The binder covers a patch of β-strands and neighboring loops on a PARP-type domain-containing protein from a Candidatus Rokubacteria bacterium. The patch mixes exposed backbone with nonpolar and charged side chains.

Target sequence: MDEDVARQLIHQKLHEGRLPRSRAVDIWVAPGDGQVCDGCGTAIARKQQIVWGIATRDRTSLQFHEDCFQIWDAERLVLAPREPDGGKSPA

Starting minibinder sequence: SKVEEIFKEIRKIIKEKGNKSPRYIFVDDIVEILKKHGVKDVSIKRFKQYILEAFKESLNKGYDFEDEEYRLMIILKEVIEKFLKQ

Folding the sequences together gives this model.
Amino acid sequence: MDEDVARQLIHQKLHEGRLPRSRAVDIWVAPGDGQVCDGCGTAIARKQQIVWGIATRDRTSLQFHEDCFQIWDAERLVLAPREPDGGKSPA
Amino acid sequence: SKVEEIFKEIRKIIKEKGNKSPRYIFVDDIVEILKKHGVKDVSIKRFKQYILEAFKESLNKGYDFEDEEYRLMIILKEVIEKFLKQ
Repeated sequence: MDEDVARQLIHQKLHEGRLPRSRAVDIWVAPGDGQVCDGCGTAIARKQQIVWGIATRDRTSLQFHEDCFQIWDAERLVLAPREPDGGKSPA
Repeated sequence: SKVEEIFKEIRKIIKEKGNKSPRYIFVDDIVEILKKHGVKDVSIKRFKQYILEAFKESLNKGYDFEDEEYRLMIILKEVIEKFLKQ
């Protein structure tokens, strides 16, 4: 249920260019401490795992719930190349 | 050197727990290794801080490594050095 909402939000962010499409490298895992997930926008609690990495092409750090990281990693692979400026036919 | 000794132990743990791409690196394991080598003030929060600093330094130098193992080596050695200097 929340997974479907998170997937839709992450997909939209990828489409809008608000999340990078390049893979993340050096994937570090630790307990959360209230950080905001870059995927779903909610806090990563102490009982949860924070996953963070650096997107290679964008050279920005990302931090996610573990589930949101996996969603992002899968969704970035299936997106059509983003058009530079209001492209006509992404499909 | 002490940096090399610590790095080799960390690399071994990463290989033992690492699978395919993407490879997850568990910070708790690394913190434990650093503590066993007598490094002071080792915490997950401090480790994350040093990783981000090392990565920013690598970006400023223009390191855009295709070799993930080499990049990891550079980042981890810098983090170990930061811990040893504090």

Every structure and every change in binding described here is computed, not measured. Each variant carries substitutions in the binder and is compared with the reference, the best design so far.

## Three positions in helix 4

Binder R71 touches target V25 and forms a salt bridge with D26, while L72 and L76 lie against target W28. What do R71→F, L72→E and L76→N do?

The variant comes out far behind in the prediction, with no reliable binding pose. Losing a charge pair while putting polar groups against a tryptophan is a plausible cause.

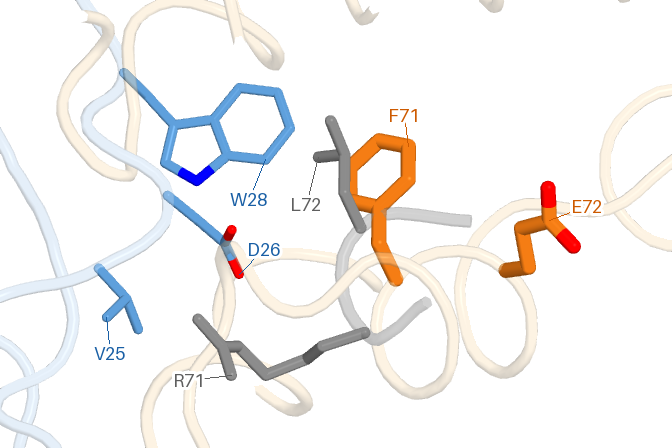
R71→F and L72→E, overlaid on the reference pose near target V25, D26 and W28, with old side chains gray, new ones orange and target residues blue. In every panel, a dashed line is a polar contact in that particular model; the text follows the consensus of the predictions, so the two can differ.

## Position 55

Binder F55 rests on target I54. How does F55→I compare?

The prediction is essentially unchanged. Isoleucine keeps the contact, so an aromatic ring seems unnecessary here.

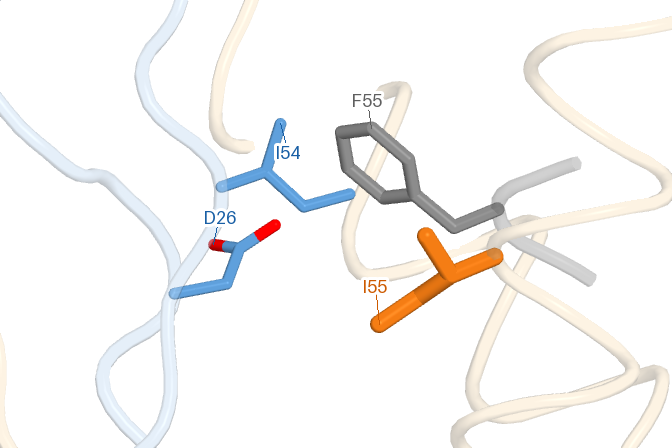
F55→I beside target D26 and I54.

## Positions 48, 68 and 72

Binder K48 touches target W52 and hydrogen-bonds to Q63, E68 pairs with target R23, and L72 meets target W28. What follows from K48→S, E68→H and L72→K?

The set is computed to be unfavorable. The hydrogen bond and salt bridge disappear and the binder shifts, pulling its V27 off both target tryptophans and its F47 off W28. Any of these losses could contribute.

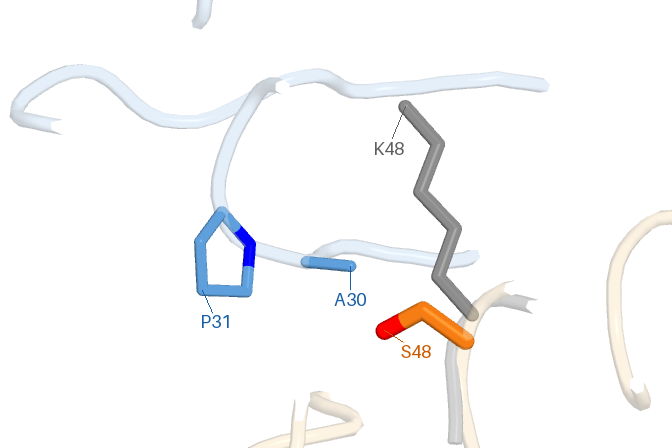
K48→S near target A30 and P31, with the old binder overlaid on the new pose.

## Position 64

Binder D64 sits in a loop with no lasting target contact. Does D64→Y matter?

It makes little computed difference. The tyrosine finds no steady partner either, which probably explains the tolerance.

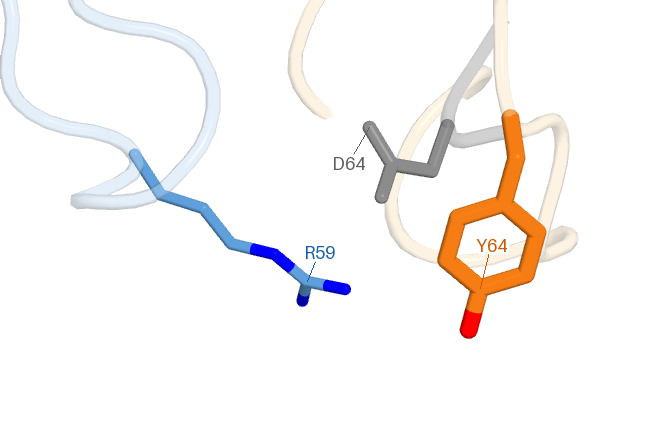
D64→Y with target R59.

## Position 68

Binder E68 forms a salt bridge with target R23. What happens when E68→D shortens it by one carbon?

This variant comes out ahead in the prediction and becomes the reference. The bridge persists, and binder F47 gains contact with target W52. The shorter, less flexible acid may hold the charge pair while letting the binder sit closer.

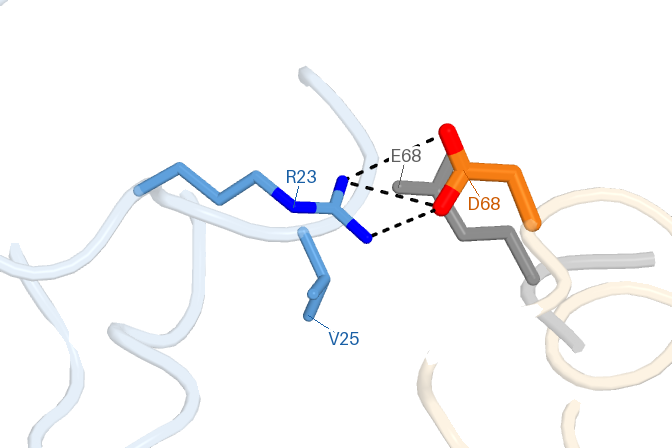
E68→D beside target R23 and V25.

## Positions 8, 47 and 48

Binder K8 makes no steady target contact, F47 touches target W28 and W52, and K48 reaches target W52 and Q63. How do K8→E, F47→Y and K48→Q fare?

They come out behind in the prediction. Y47 keeps both tryptophan contacts and Q48 adds a hydrogen bond to target Q35, while binder I25 and L52 lose contact with target D26 and I54, respectively. The contacts single out no cause.

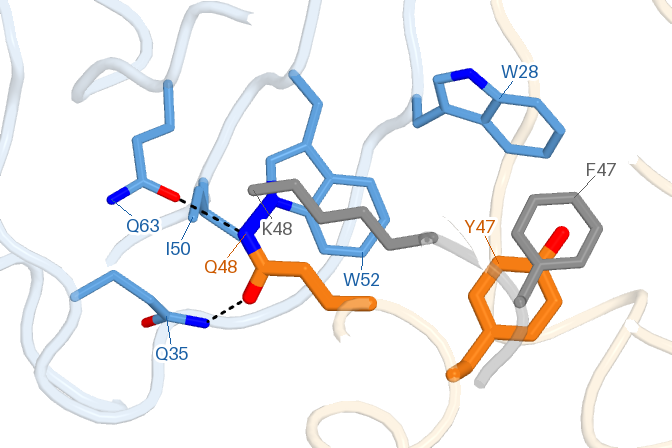
K48→Q and F47→Y among target W28, Q35, W52 and Q63.

## Position 63

Binder Y63 is a loop residue with no stable hold on the target. What is the effect of Y63→L?

It is computed to be strongly unfavorable. Leucine makes no steady contact either, but binder F47 loses target W52 amid other small changes. Direct contacts do not explain this; the tyrosine may support the binder's own shape.

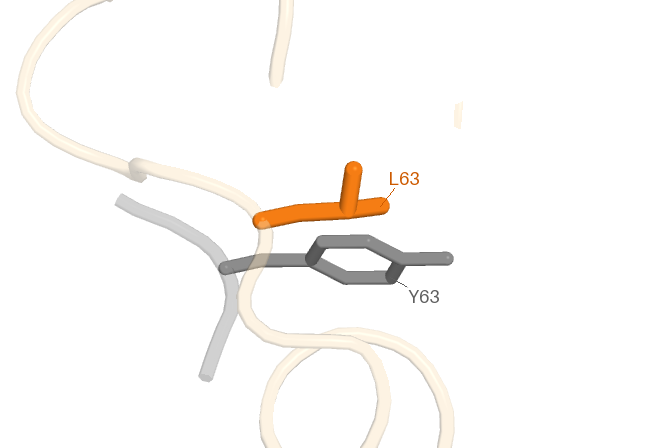
Y63→L, with no target residue near enough to draw.

## Along helix 3

Binder K48 meets target W52 and Q63, I51 lies on target W28, and F55 touches target I54 and T56. What comes of K48→Q, I51→S and F55→A?

The combination is computed to be favorable and is carried forward as the reference. Q48 hydrogen-bonds to target Q35 and Q63, S51 keeps W28 and hydrogen-bonds to W52, and A55 touches target D26 and I54. Binder I30, I44 and L52 also gain tryptophan contacts. Smaller side chains may let the helix settle closer, but no substitution can take the credit alone.

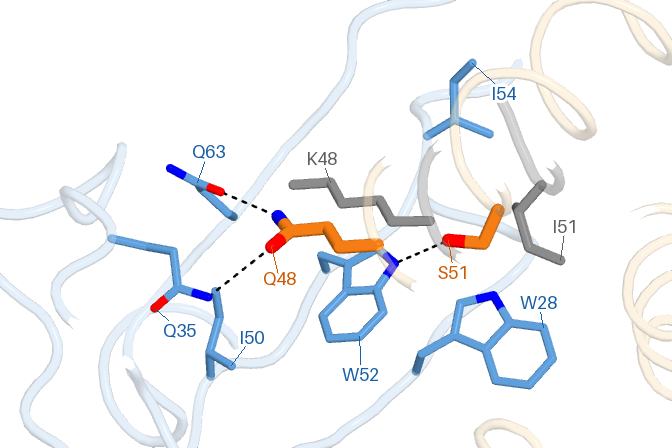
K48→Q and I51→S among target W28, Q35, W52 and Q63.

## Positions 24, 27 and 59

Binder Y24 covers target I27 and V29. Binder V27 touches target W28, A30 and W52 and bonds to V29 backbone to backbone, while L59 lies against target I54, T56 and R59. What about Y24→N, V27→T and L59→R?

The prediction puts this variant far behind and yields no dependable pose. Three largely nonpolar contacts turn polar, and the new arginine may repel target R59.

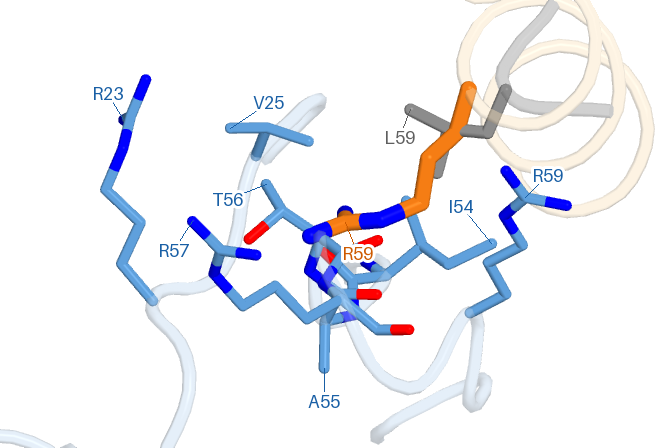
L59→R overlaid on the reference pose near target I54, T56 and R59.

## Positions 27, 47 and 51

Binder V27, F47 and S51 each contact target W28 and W52. How does the interface respond to V27→I, F47→G and S51→K?

The result is computed to be very unfavorable, and no pose can be trusted. Glycine removes a ring and tends to destabilize helices, while lysine may crowd the tryptophans.

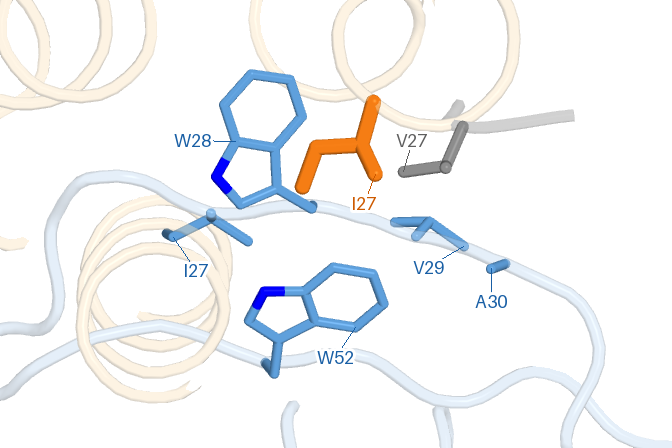
V27→I overlaid on the reference pose near target W28, A30 and W52.

## Positions 26, 51 and 75

Binder F26 touches target V29, S51 meets both target tryptophans, and I75 touches target D26. Where do F26→D, S51→D and I75→M leave the design?

It comes out behind in the prediction. Binder positions 26 and 75 lose steady contact, and binder I25 loses its backbone bond to target V29. D51 hydrogen-bonds to both tryptophans but sits near target D26, so repulsion may add to the cost.

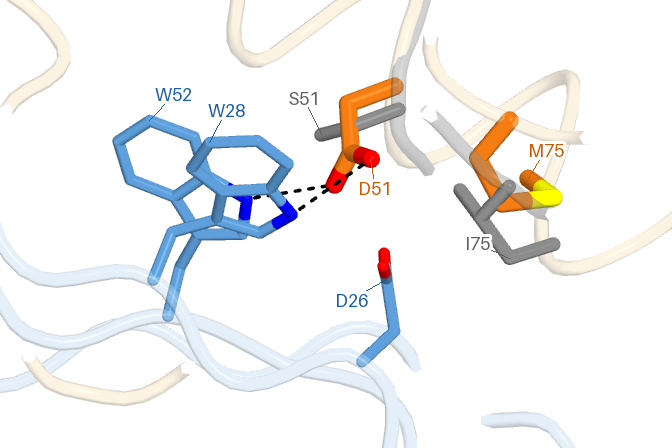
S51→D and I75→M near target D26, W28 and W52.

## Position 71

Binder R71 lies on target V25 and pairs with D26. How does R71→Y perform?

The substitution is computed to be unfavorable. Tyrosine only grazes V25 and cannot form the salt bridge, suggesting that the positive charge matters.

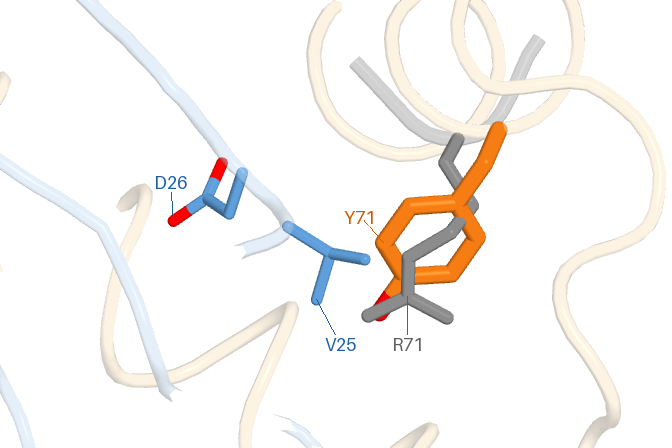
R71→Y beside target V25 and D26.

## Positions 26, 51 and 60

Binder F26 rests on target V29, while S51 and N60 hydrogen-bond to target W52 and R59, respectively. What do F26→D, S51→A and N60→E bring?

The variant falls behind in the prediction. A51 touches both tryptophans without the hydrogen bond, and the two new acids hardly reach V29 and R59. F26→D now appears in two losing variants, though never alone.

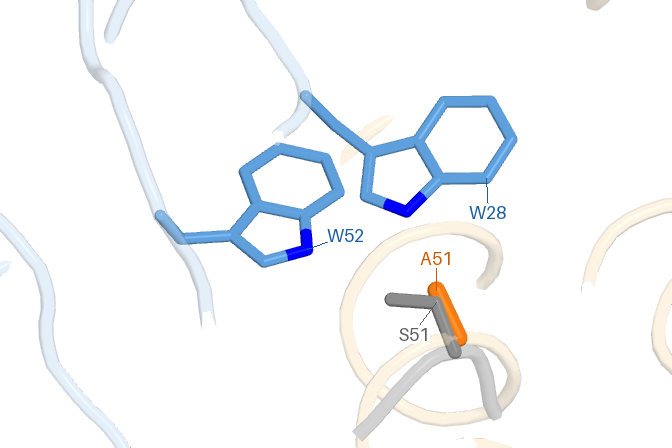
S51→A beside target W28 and W52.

## Position 68 again

Binder D68 pairs with target R23. What does a ring do here, in D68→F?

It comes out behind in the prediction. Phenylalanine finds no steady partner, and binder L76 loses target W28. The missing salt bridge probably loosens helix 4.

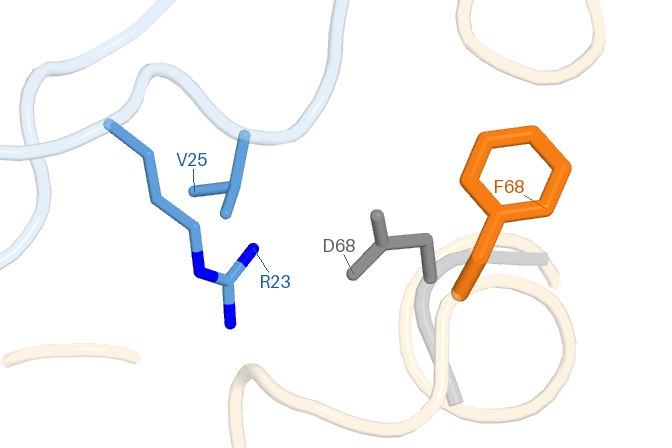
D68→F near target R23 and V25.

## The loop before helix 2

Binder R23 brushes target I27 and D73, Y24 covers target I27 and V29, and F26 touches V29. What changes with R23→L, Y24→L and F26→W?

The prediction stays about level. L23 skims I27, and L24 and W26 keep their predecessors' contacts. This stretch seems to need nonpolar bulk more than an exact shape.

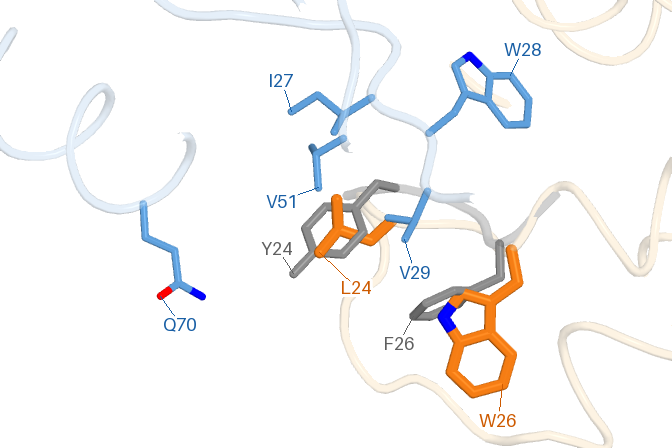
Y24→L and F26→W near target I27, W28 and V29.

## Position 52

Binder L52 lies over target W52, G53 and S61. What is the effect of L52→N?

The two designs are computed to be about equal. Asparagine only brushes those residues, so this packing appears to contribute little.

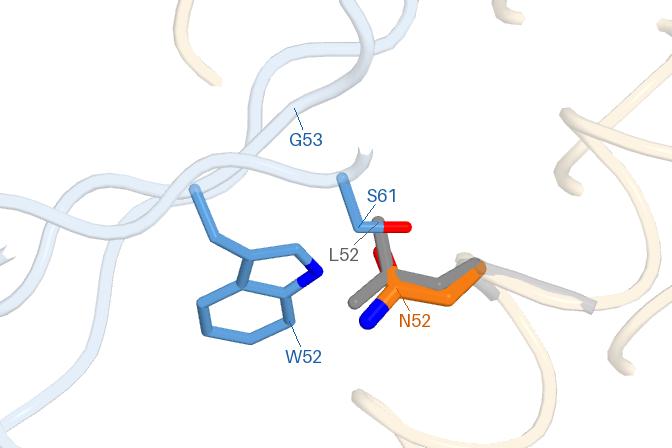
L52→N beside target W52, G53 and S61.

## Positions 44, 47 and 48

Binder I44 touches target A30, P31 and W52, F47 meets both tryptophans, and Q48 hydrogen-bonds to target Q35 and Q63. How do I44→V, F47→I and Q48→I fare?

They come out far behind in the prediction. V44 barely reaches A30, I47 loses W52, and I48 touches W52 but cannot make the hydrogen bonds. Thinner packing and lost polar partners probably both count.

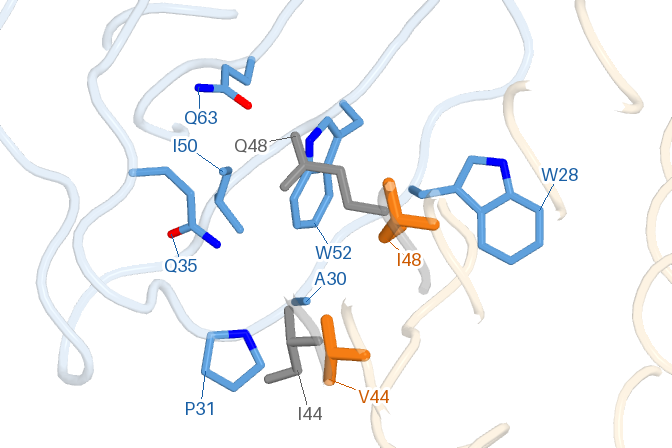
Q48→I and I44→V near target A30, Q35, W52 and Q63.

## Position 55 again

Binder A55 touches target D26 and I54. What does A55→K do?

It is computed to be highly unfavorable. Lysine reaches target W28 and bonds to the backbone of D26, but binder I30 and I44 lose their tryptophan contacts and L59 loses a backbone hydrogen bond. Phenylalanine and isoleucine fit here earlier, so a partly buried charge may matter more than size.

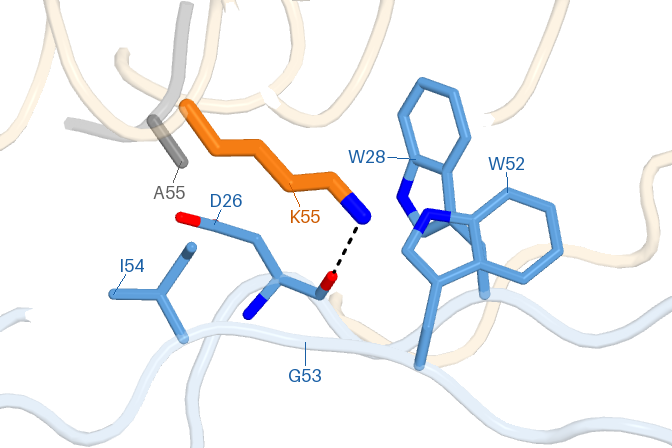
A55→K among target D26, W28 and I54.

## What the target wants

The best design carries K48→Q, I51→S, F55→A and E68→D, and comes out far ahead of the start in the prediction, with a confidently modelled interface.

Final sequence: SKVEEIFKEIRKIIKEKGNKSPRYIFVDDIVEILKKHGVKDVSIKRFQQYSLEAAKESLNKGYDFEDDEYRLMIILKEVIEKFLKQ

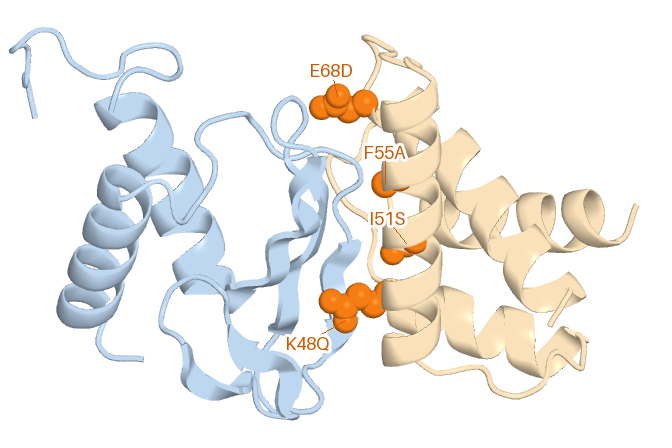
The final complex, with the target pale blue, the binder pale orange and the changed side chains as orange spheres.

The predictions favor nonpolar cover for target W28 and W52, supplied by binder V27, I44, F47, L72 and L76. Alongside it, binder I25 and V27 pair backbones with the target around V29, flanked by bulky hydrophobic residues at binder positions 24 and 26. Helix 3 does best with glutamine at 48, serine at 51 and alanine at 55, a gain seen only as a set, while L59 covers target I54. In helix 4, the predictions favor aspartate at 68 facing target R23 and arginine at 71 facing target D26.

They disfavor trading either salt bridge for a ring, placing lysine at binder position 55, or replacing binder Y63 with leucine despite its lack of target contacts. Charges at binder positions 26, 51 and 72 also look costly, although they appear only alongside other substitutions.